# Mutating a nanobody against a bacterial VWA domain protein

The target is a bacterial VWA domain-containing protein, possibly a single domain of it.

Target sequence: MAGQGMGEYCVDIVMCIDATGSMAPIIDEVKKNAISFYEKFIESMEENDKEVETLRIKVIAFRDYGCDSEPMIESQFFTLPEGNDEFRAFVNGIEAKGGGDTPENALEAIALALKSDWTTGGAKRRHVILVFSDAPALPLGARASSSSYPSGMPADIAQLGAWWEATDQTLGSNYQAKAGRLVAFVPNAEPWTELQAWNRYWPAFSPAGTGLPDVDIQSAIDLVVGSF

The site combines a strand (target Met72 to Glu74), helix residues (target Phe90, Ala111, Leu112, Lys115, Trp163) and loops (including target Glu70, Asp117 and Ser147 to Met153).

Starting nanobody: QVQLQESGGGLVQPGGSLRLSCAASGFTFRSYGMNWVRQAPGEGREWVSSITSGGGFTYYADSVKGRFTIARDNVKNTLYLLMDSLKSDDTAVYYCARSILQYTRNYGYYTSWGQGTQVTVSS

Numbering is sequential along each chain, not by an antibody scheme, and residues belong to the binder unless marked as the target's. Every structure and outcome here reflects a model's prediction, not a lab measurement. Each mutant is compared with the template, the best design so far, and its mutations are dropped unless stated otherwise.

## Arginine 30, glycine 56 and leucine 101 to tyrosine

Arg30 forms a salt bridge with target Asp117, the Gly56 backbone hydrogen-bonds to target Lys115, and Leu101 rests against target Ile73 and Phe90. Our model suggests that these mutations hinder recognition. No reliable complex emerges, perhaps because the added rings crowd the interface.

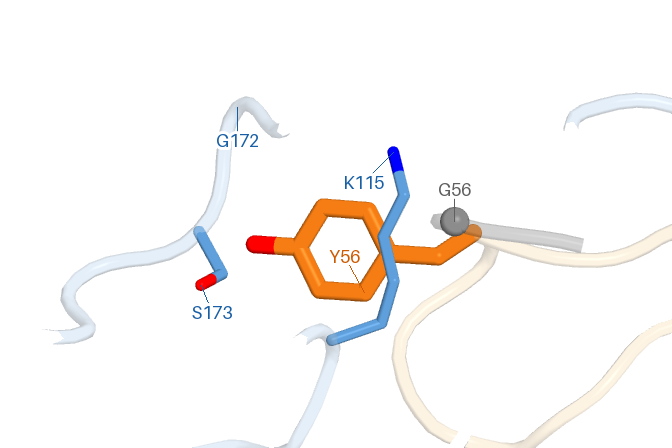
Glycine 56 to tyrosine (old gray, new orange) with target Lys115, Gly172 and Ser173 (blue). In every panel, a dashed line is a polar contact in that particular model; the text counts only contacts that most of the models share.

## Arginine 105 to glutamate

Arg105, in CDR3, grazes target Glu70 and Ser147. Predicted binding after the mutation is weaker. The binder has no dependable placement, possibly because target Glu70 repels the new negative charge.

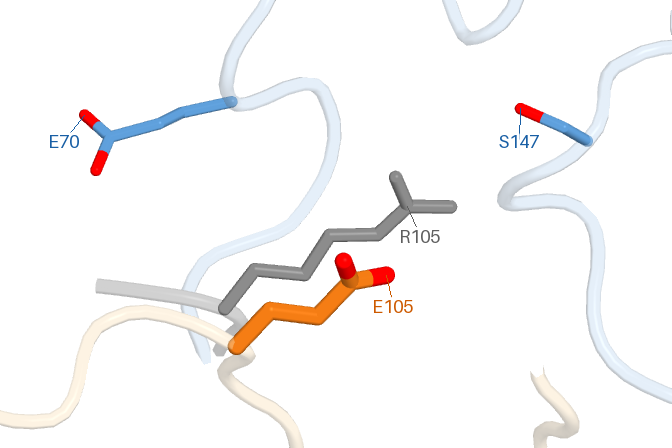
Arginine 105 to glutamate, with target Glu70 and Ser147.

## Phenylalanine 29 to valine, threonine 52 to serine, tyrosine 103 to phenylalanine

Phe29 and Thr52 lack steady contacts, while Tyr103 brushes target Met72 and Ser148. Once mutated, the nanobody is predicted to bind far more tightly, and it becomes the template.

Phe103 packs against target Ser148, while Val29 and Ser52 still make no steady contact. Arg30 gains packing and Ser31 a hydrogen bond with target Asp117, and Gly55 replaces Gly56 in bonding to target Lys115. The loops may settle better, but no single mutation can be credited.

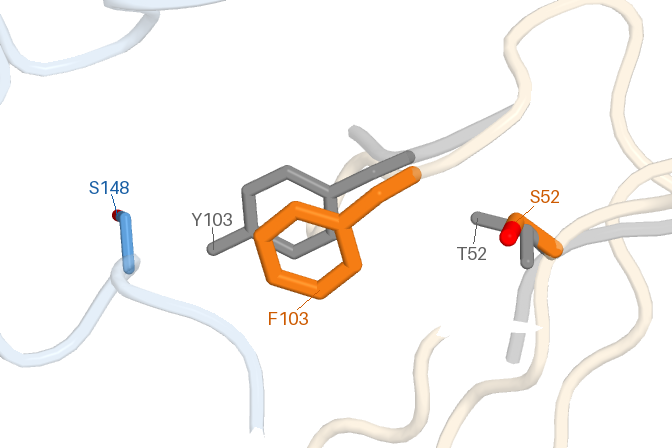
Tyrosine 103 to phenylalanine and threonine 52 to serine, with target Ser148.

## Serine 31 to proline, glycine 56 to leucine, tyrosine 59 to phenylalanine

Ser31 hydrogen-bonds to target Asp117, Gly56 skims target Lys115, and Tyr59 lies against target Ser148 and Pro150. Predicted consequence: greatly weakened binding. No convincing complex forms. Proline lacks serine's hydroxyl and leucine may crowd CDR2, but the effects are inseparable.

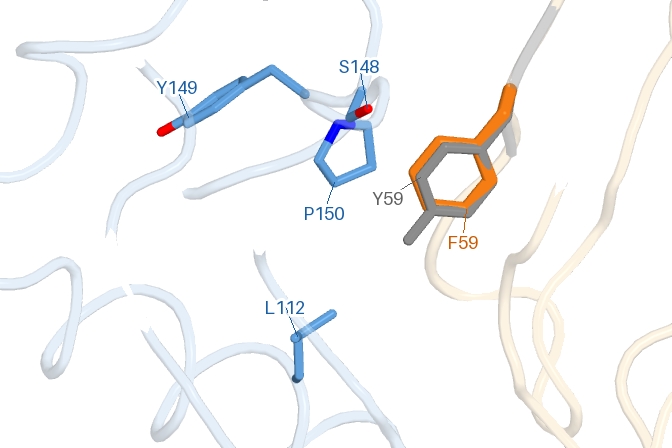
Tyrosine 59 to phenylalanine, overlaid on the earlier pose, with target Ser148 to Pro150.

## Arginine 30 to serine, tyrosine 59 to tryptophan, arginine 105 to lysine

Arg30 pairs with target Asp117 and bonds to target Asn174. Tyr59 meets target Ser148 and Pro150, and Arg105 hydrogen-bonds to target Ser147 and Ser148. Our model suggests that these mutations severely hinder recognition.

Trp59 keeps its packing and bonds to the target Ser148 backbone, while Lys105 holds only target Ser147. Ser30 hardly reaches target Asp117, and the Ser31 and Gly55 bonds disappear, though Gly56 regains its own. A loosened CDR1 plausibly contributes.

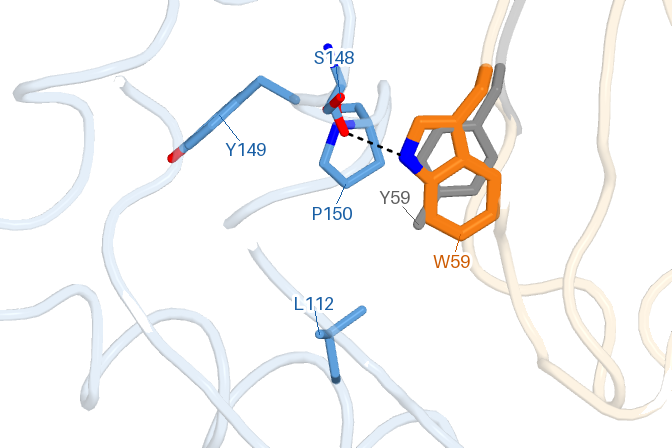
Tyrosine 59 to tryptophan, with target Leu112 and Ser148 to Pro150.

## Serine 53 to glycine

Ser53, in CDR2, lightly touches target Lys58 and Lys115 to Asp117. Predicted binding after the mutation is stronger, and this mutant becomes the template. Gly53 only grazes target Lys115, so no new contact explains the gain. Glycine may let the loop turn with less strain.

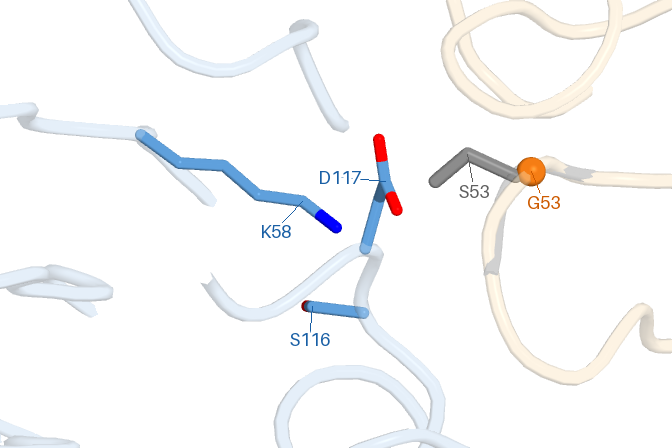
Serine 53 to glycine, with target Lys58, Ser116 and Asp117.

## Glycine 53 to serine, leucine 101 to tyrosine, threonine 104 to serine

Gly53 skims target Lys115, Leu101 covers target Ile73 and Phe90, and Thr104 hydrogen-bonds to target Glu70. With these mutations, the nanobody becomes a much weaker predicted binder. Tyr101 keeps both partners, but Ser104 loses the bond. That loss and the return of Ser53 may both count.

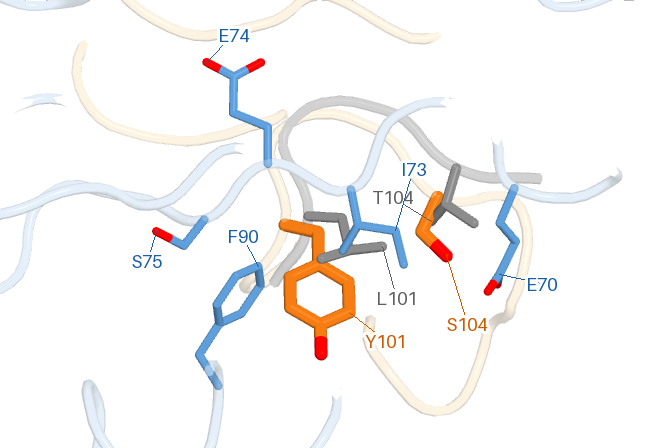
Leucine 101 to tyrosine and threonine 104 to serine, with target Glu70, Ile73 and Phe90.

## Phenylalanine 57 to tyrosine, isoleucine 100 to methionine, leucine 101 to valine

Phe57 sits in a pocket of target Ala111, Leu112, Lys115, Pro150, Gly152, Met153 and Trp163. Ile100 brushes target Glu74 to Gln76 and Phe90, and Leu101 meets target Ile73 and Phe90. Computed consequence: sharply weakened binding.

Tyr57 keeps the pocket and bonds to the target Ala111 backbone, Met100 stays peripheral, and Val101 adds target Glu74. The contacts do not explain the drop, though burying a hydroxyl could be costly.

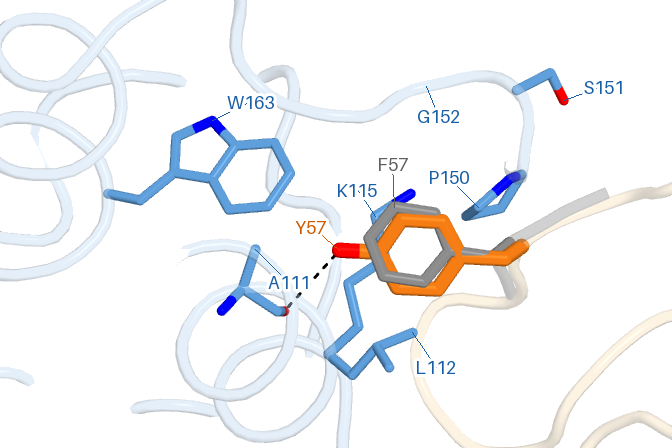
Phenylalanine 57 to tyrosine, with target Ala111, Leu112, Pro150 and Trp163.

## Glycine 53 to serine, phenylalanine 103 to tyrosine, arginine 105 to lysine

Gly53 grazes target Lys115, Phe103 leans on target Ser148, and Arg105 bonds to target Ser147 and Ser148. Our model suggests that this combination strongly hinders recognition. Tyr103 keeps the packing, but Lys105 has no steady partner and Tyr59 leaves target Tyr149. Losing arginine's bonds probably compounds the cost of restoring Ser53.

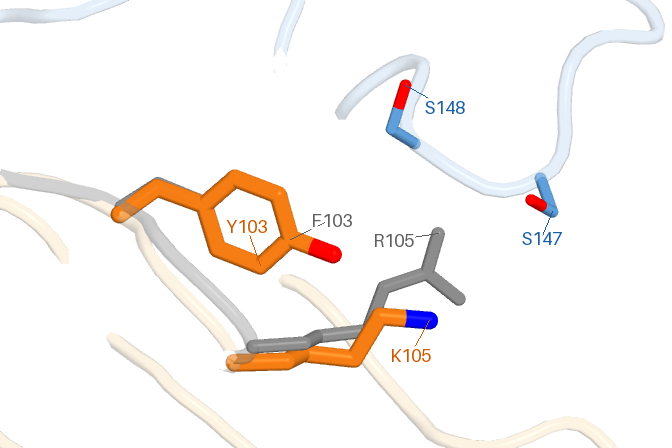
Phenylalanine 103 to tyrosine and arginine 105 to lysine, with target Ser147 and Ser148.

## Tyrosine 59 to leucine

Tyr59, in CDR2, spans target Ser148, Tyr149 and Pro150. Modelled binding after the mutation is far weaker. Leu59 retains only target Ser148, which Phe103 and Arg105 both release. A broad, flat ring seems to cover this loop better than a branched chain.

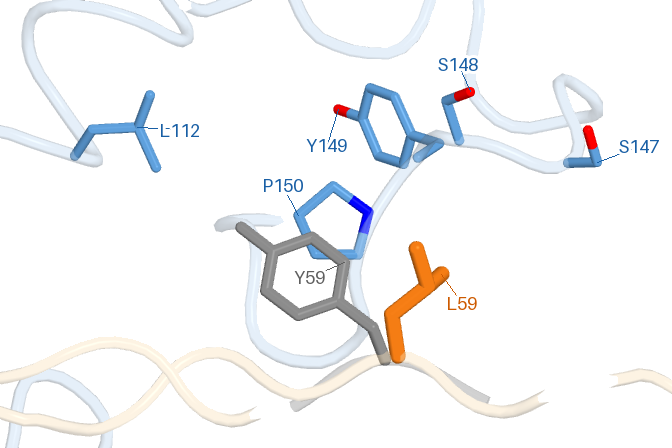
Tyrosine 59 to leucine, with target Leu112 and Ser147 to Pro150.

## Tyrosine 32 to serine, glycine 54 to tyrosine, arginine 105 to glutamine

Tyr32 rests on target Gln76, Gly54 skirts target Lys115 to Asp117, and Arg105 bonds to target Ser147 and Ser148. Once mutated, the nanobody is expected to bind far more weakly. Its placement is uncertain, and lost contacts or crowding at position 54 could be responsible.

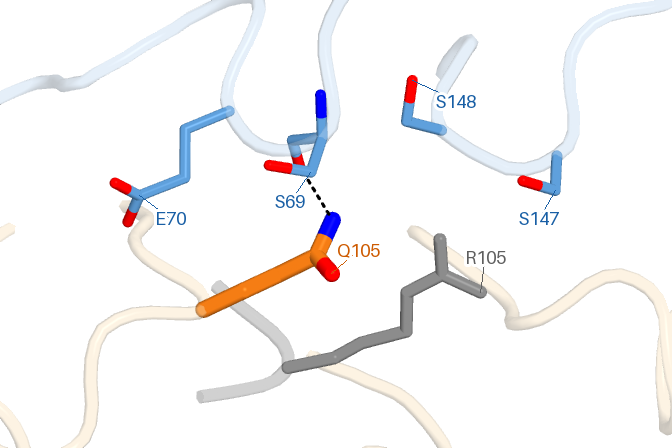
Arginine 105 to glutamine, with target Glu70, Ser147 and Ser148.

## Glycine 54 to asparagine, glycine 55 to histidine, isoleucine 100 to tyrosine

Gly55 shares a backbone hydrogen bond with target Lys115, while Gly54 and Ile100 make only glancing contacts. Predicted consequence: greatly weakened binding. The model finds no trustworthy arrangement. The CDR2 turn may need glycine's small size and backbone freedom, though Tyr100 could also interfere.

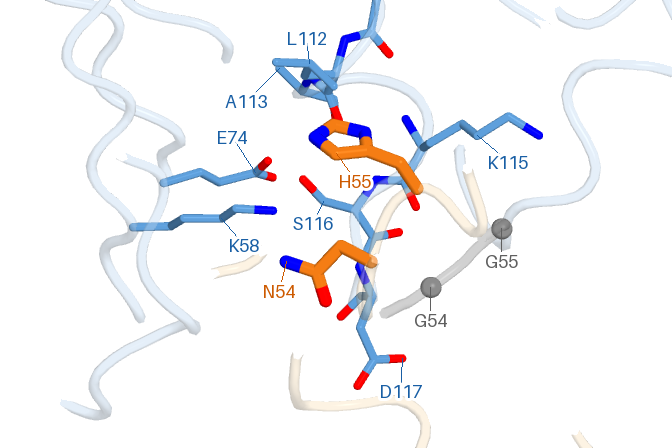
Glycine 54 to asparagine and glycine 55 to histidine, overlaid on the earlier pose, with target Lys115 to Asp117.

## Phenylalanine 103 to proline

Phe103, in CDR3, lies against target Ser148. Our model suggests that proline severely hinders recognition. Pro103 has no steady contact, Tyr59 loses target Ser148 and Tyr149, and Gln102 loses target Ser75, although Leu101 and Gln102 gain contacts with target Glu74. The aromatic ring may help position Tyr59.

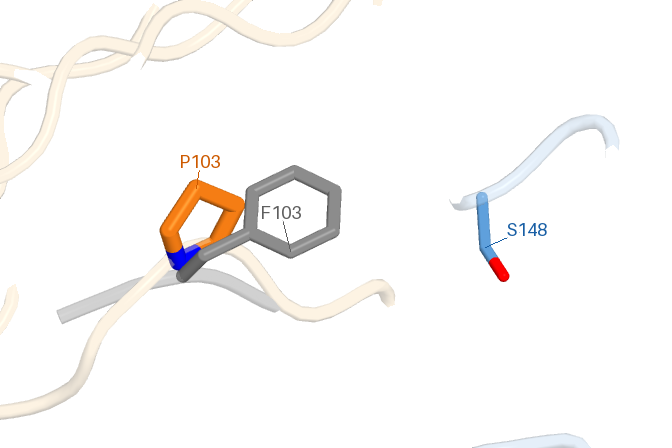
Phenylalanine 103 to proline, with target Ser148.

## Phenylalanine 57 to aspartate

Phe57 fills the pocket around target Leu112, Met153 and Trp163. Predicted binding after the mutation is far weaker. No reliable complex remains, probably because aspartate underfills this largely nonpolar pocket and brings a charge that is costly to bury.

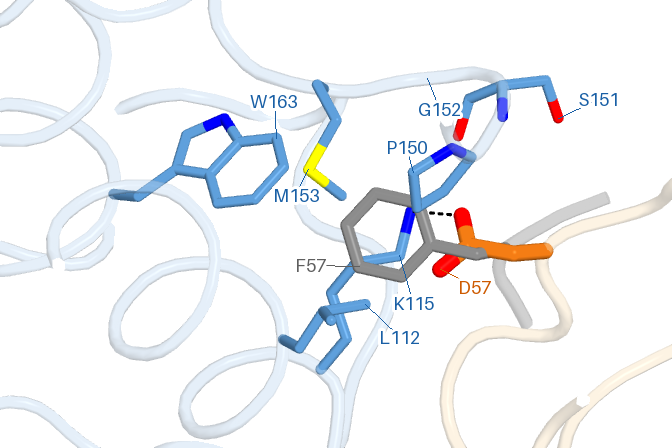
Phenylalanine 57 to aspartate, with target Leu112, Met153 and Trp163.

## Phenylalanine 103, threonine 104 and arginine 105 to asparagine

These CDR3 residues together engage target Glu70, Ser147 and Ser148. Once the asparagines are introduced, the nanobody becomes a much weaker predicted binder. Asn103 bonds to the backbone of target Met72 and Glu74, but Asn104 and Asn105 lack steady partners, and Tyr59 again loses packing. New hydrogen bonds, including those from Lys65 and Ile100, apparently cannot compensate.

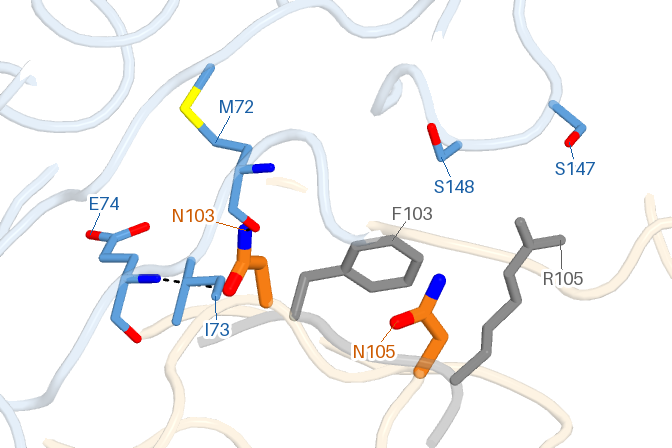
Phenylalanine 103 and arginine 105 to asparagine, with target Met72, Glu74, Ser147 and Ser148.

## Arginine 30 to asparagine, glycine 54 to arginine, leucine 101 to serine

Arg30 pairs with target Asp117, Gly54 borders target Lys115, and Leu101 covers target Ile73 and Phe90. Computed consequence: greatly weakened binding. The binder cannot be placed reliably, perhaps because it gives up a salt bridge and nonpolar packing while crowding CDR2.

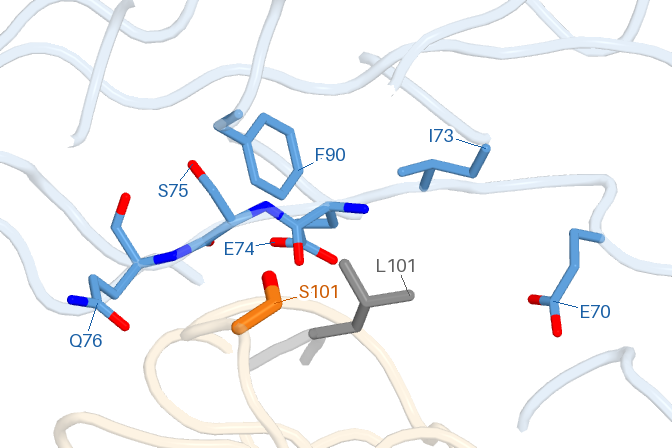
Leucine 101 to serine, overlaid on the earlier pose, with target Ile73 and Phe90.

## The resulting design

The best design carries phenylalanine 29 to valine, threonine 52 to serine, serine 53 to glycine and tyrosine 103 to phenylalanine. Its interface is confidently modelled, and its predicted binding is far better than the starting design's.

Final sequence: QVQLQESGGGLVQPGGSLRLSCAASGFTVRSYGMNWVRQAPGEGREWVSSISGGGGFTYYADSVKGRFTIARDNVKNTLYLLMDSLKSDDTAVYYCARSILQFTRNYGYYTSWGQGTQVTVSS

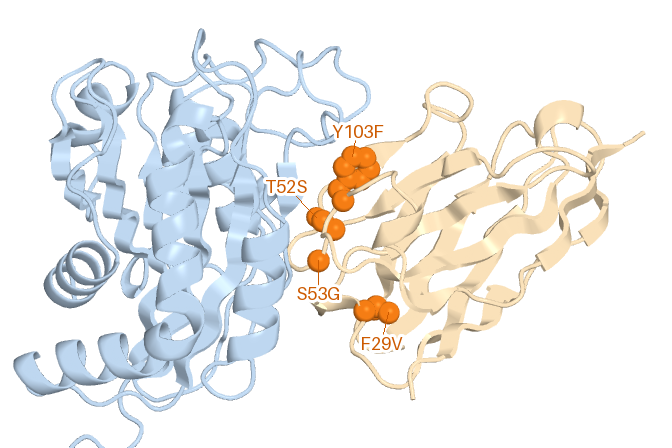
The final complex, with the target pale blue, the binder pale orange and mutated side chains as orange spheres.

The predictions favor a nonpolar core, with Phe57 in the pocket at target Trp163 and Leu101 over target Ile73 and Phe90. They also favor aromatic rings, Tyr59 and Phe103, against the target loop at Ser148 to Pro150.

Around this core, the favored design has polar side chains: Arg30 and Ser31 for target Asp117, Thr104 for target Glu70, and Arg105 for target Ser147 and Ser148. Backbone bonds join Gly55, Thr58 and Gln102 to target Lys115, Ser151 and Glu74, respectively, and positions 53 to 56 are all glycine.

Single mutations argue against acidic residues at 57 or 105, leucine at 59, proline at 103 and serine at 53. Bulk at 54 to 56 also looks unfavorable, although that reading, like the preferences at 30, 31, 101 and 104, rests on combined mutations.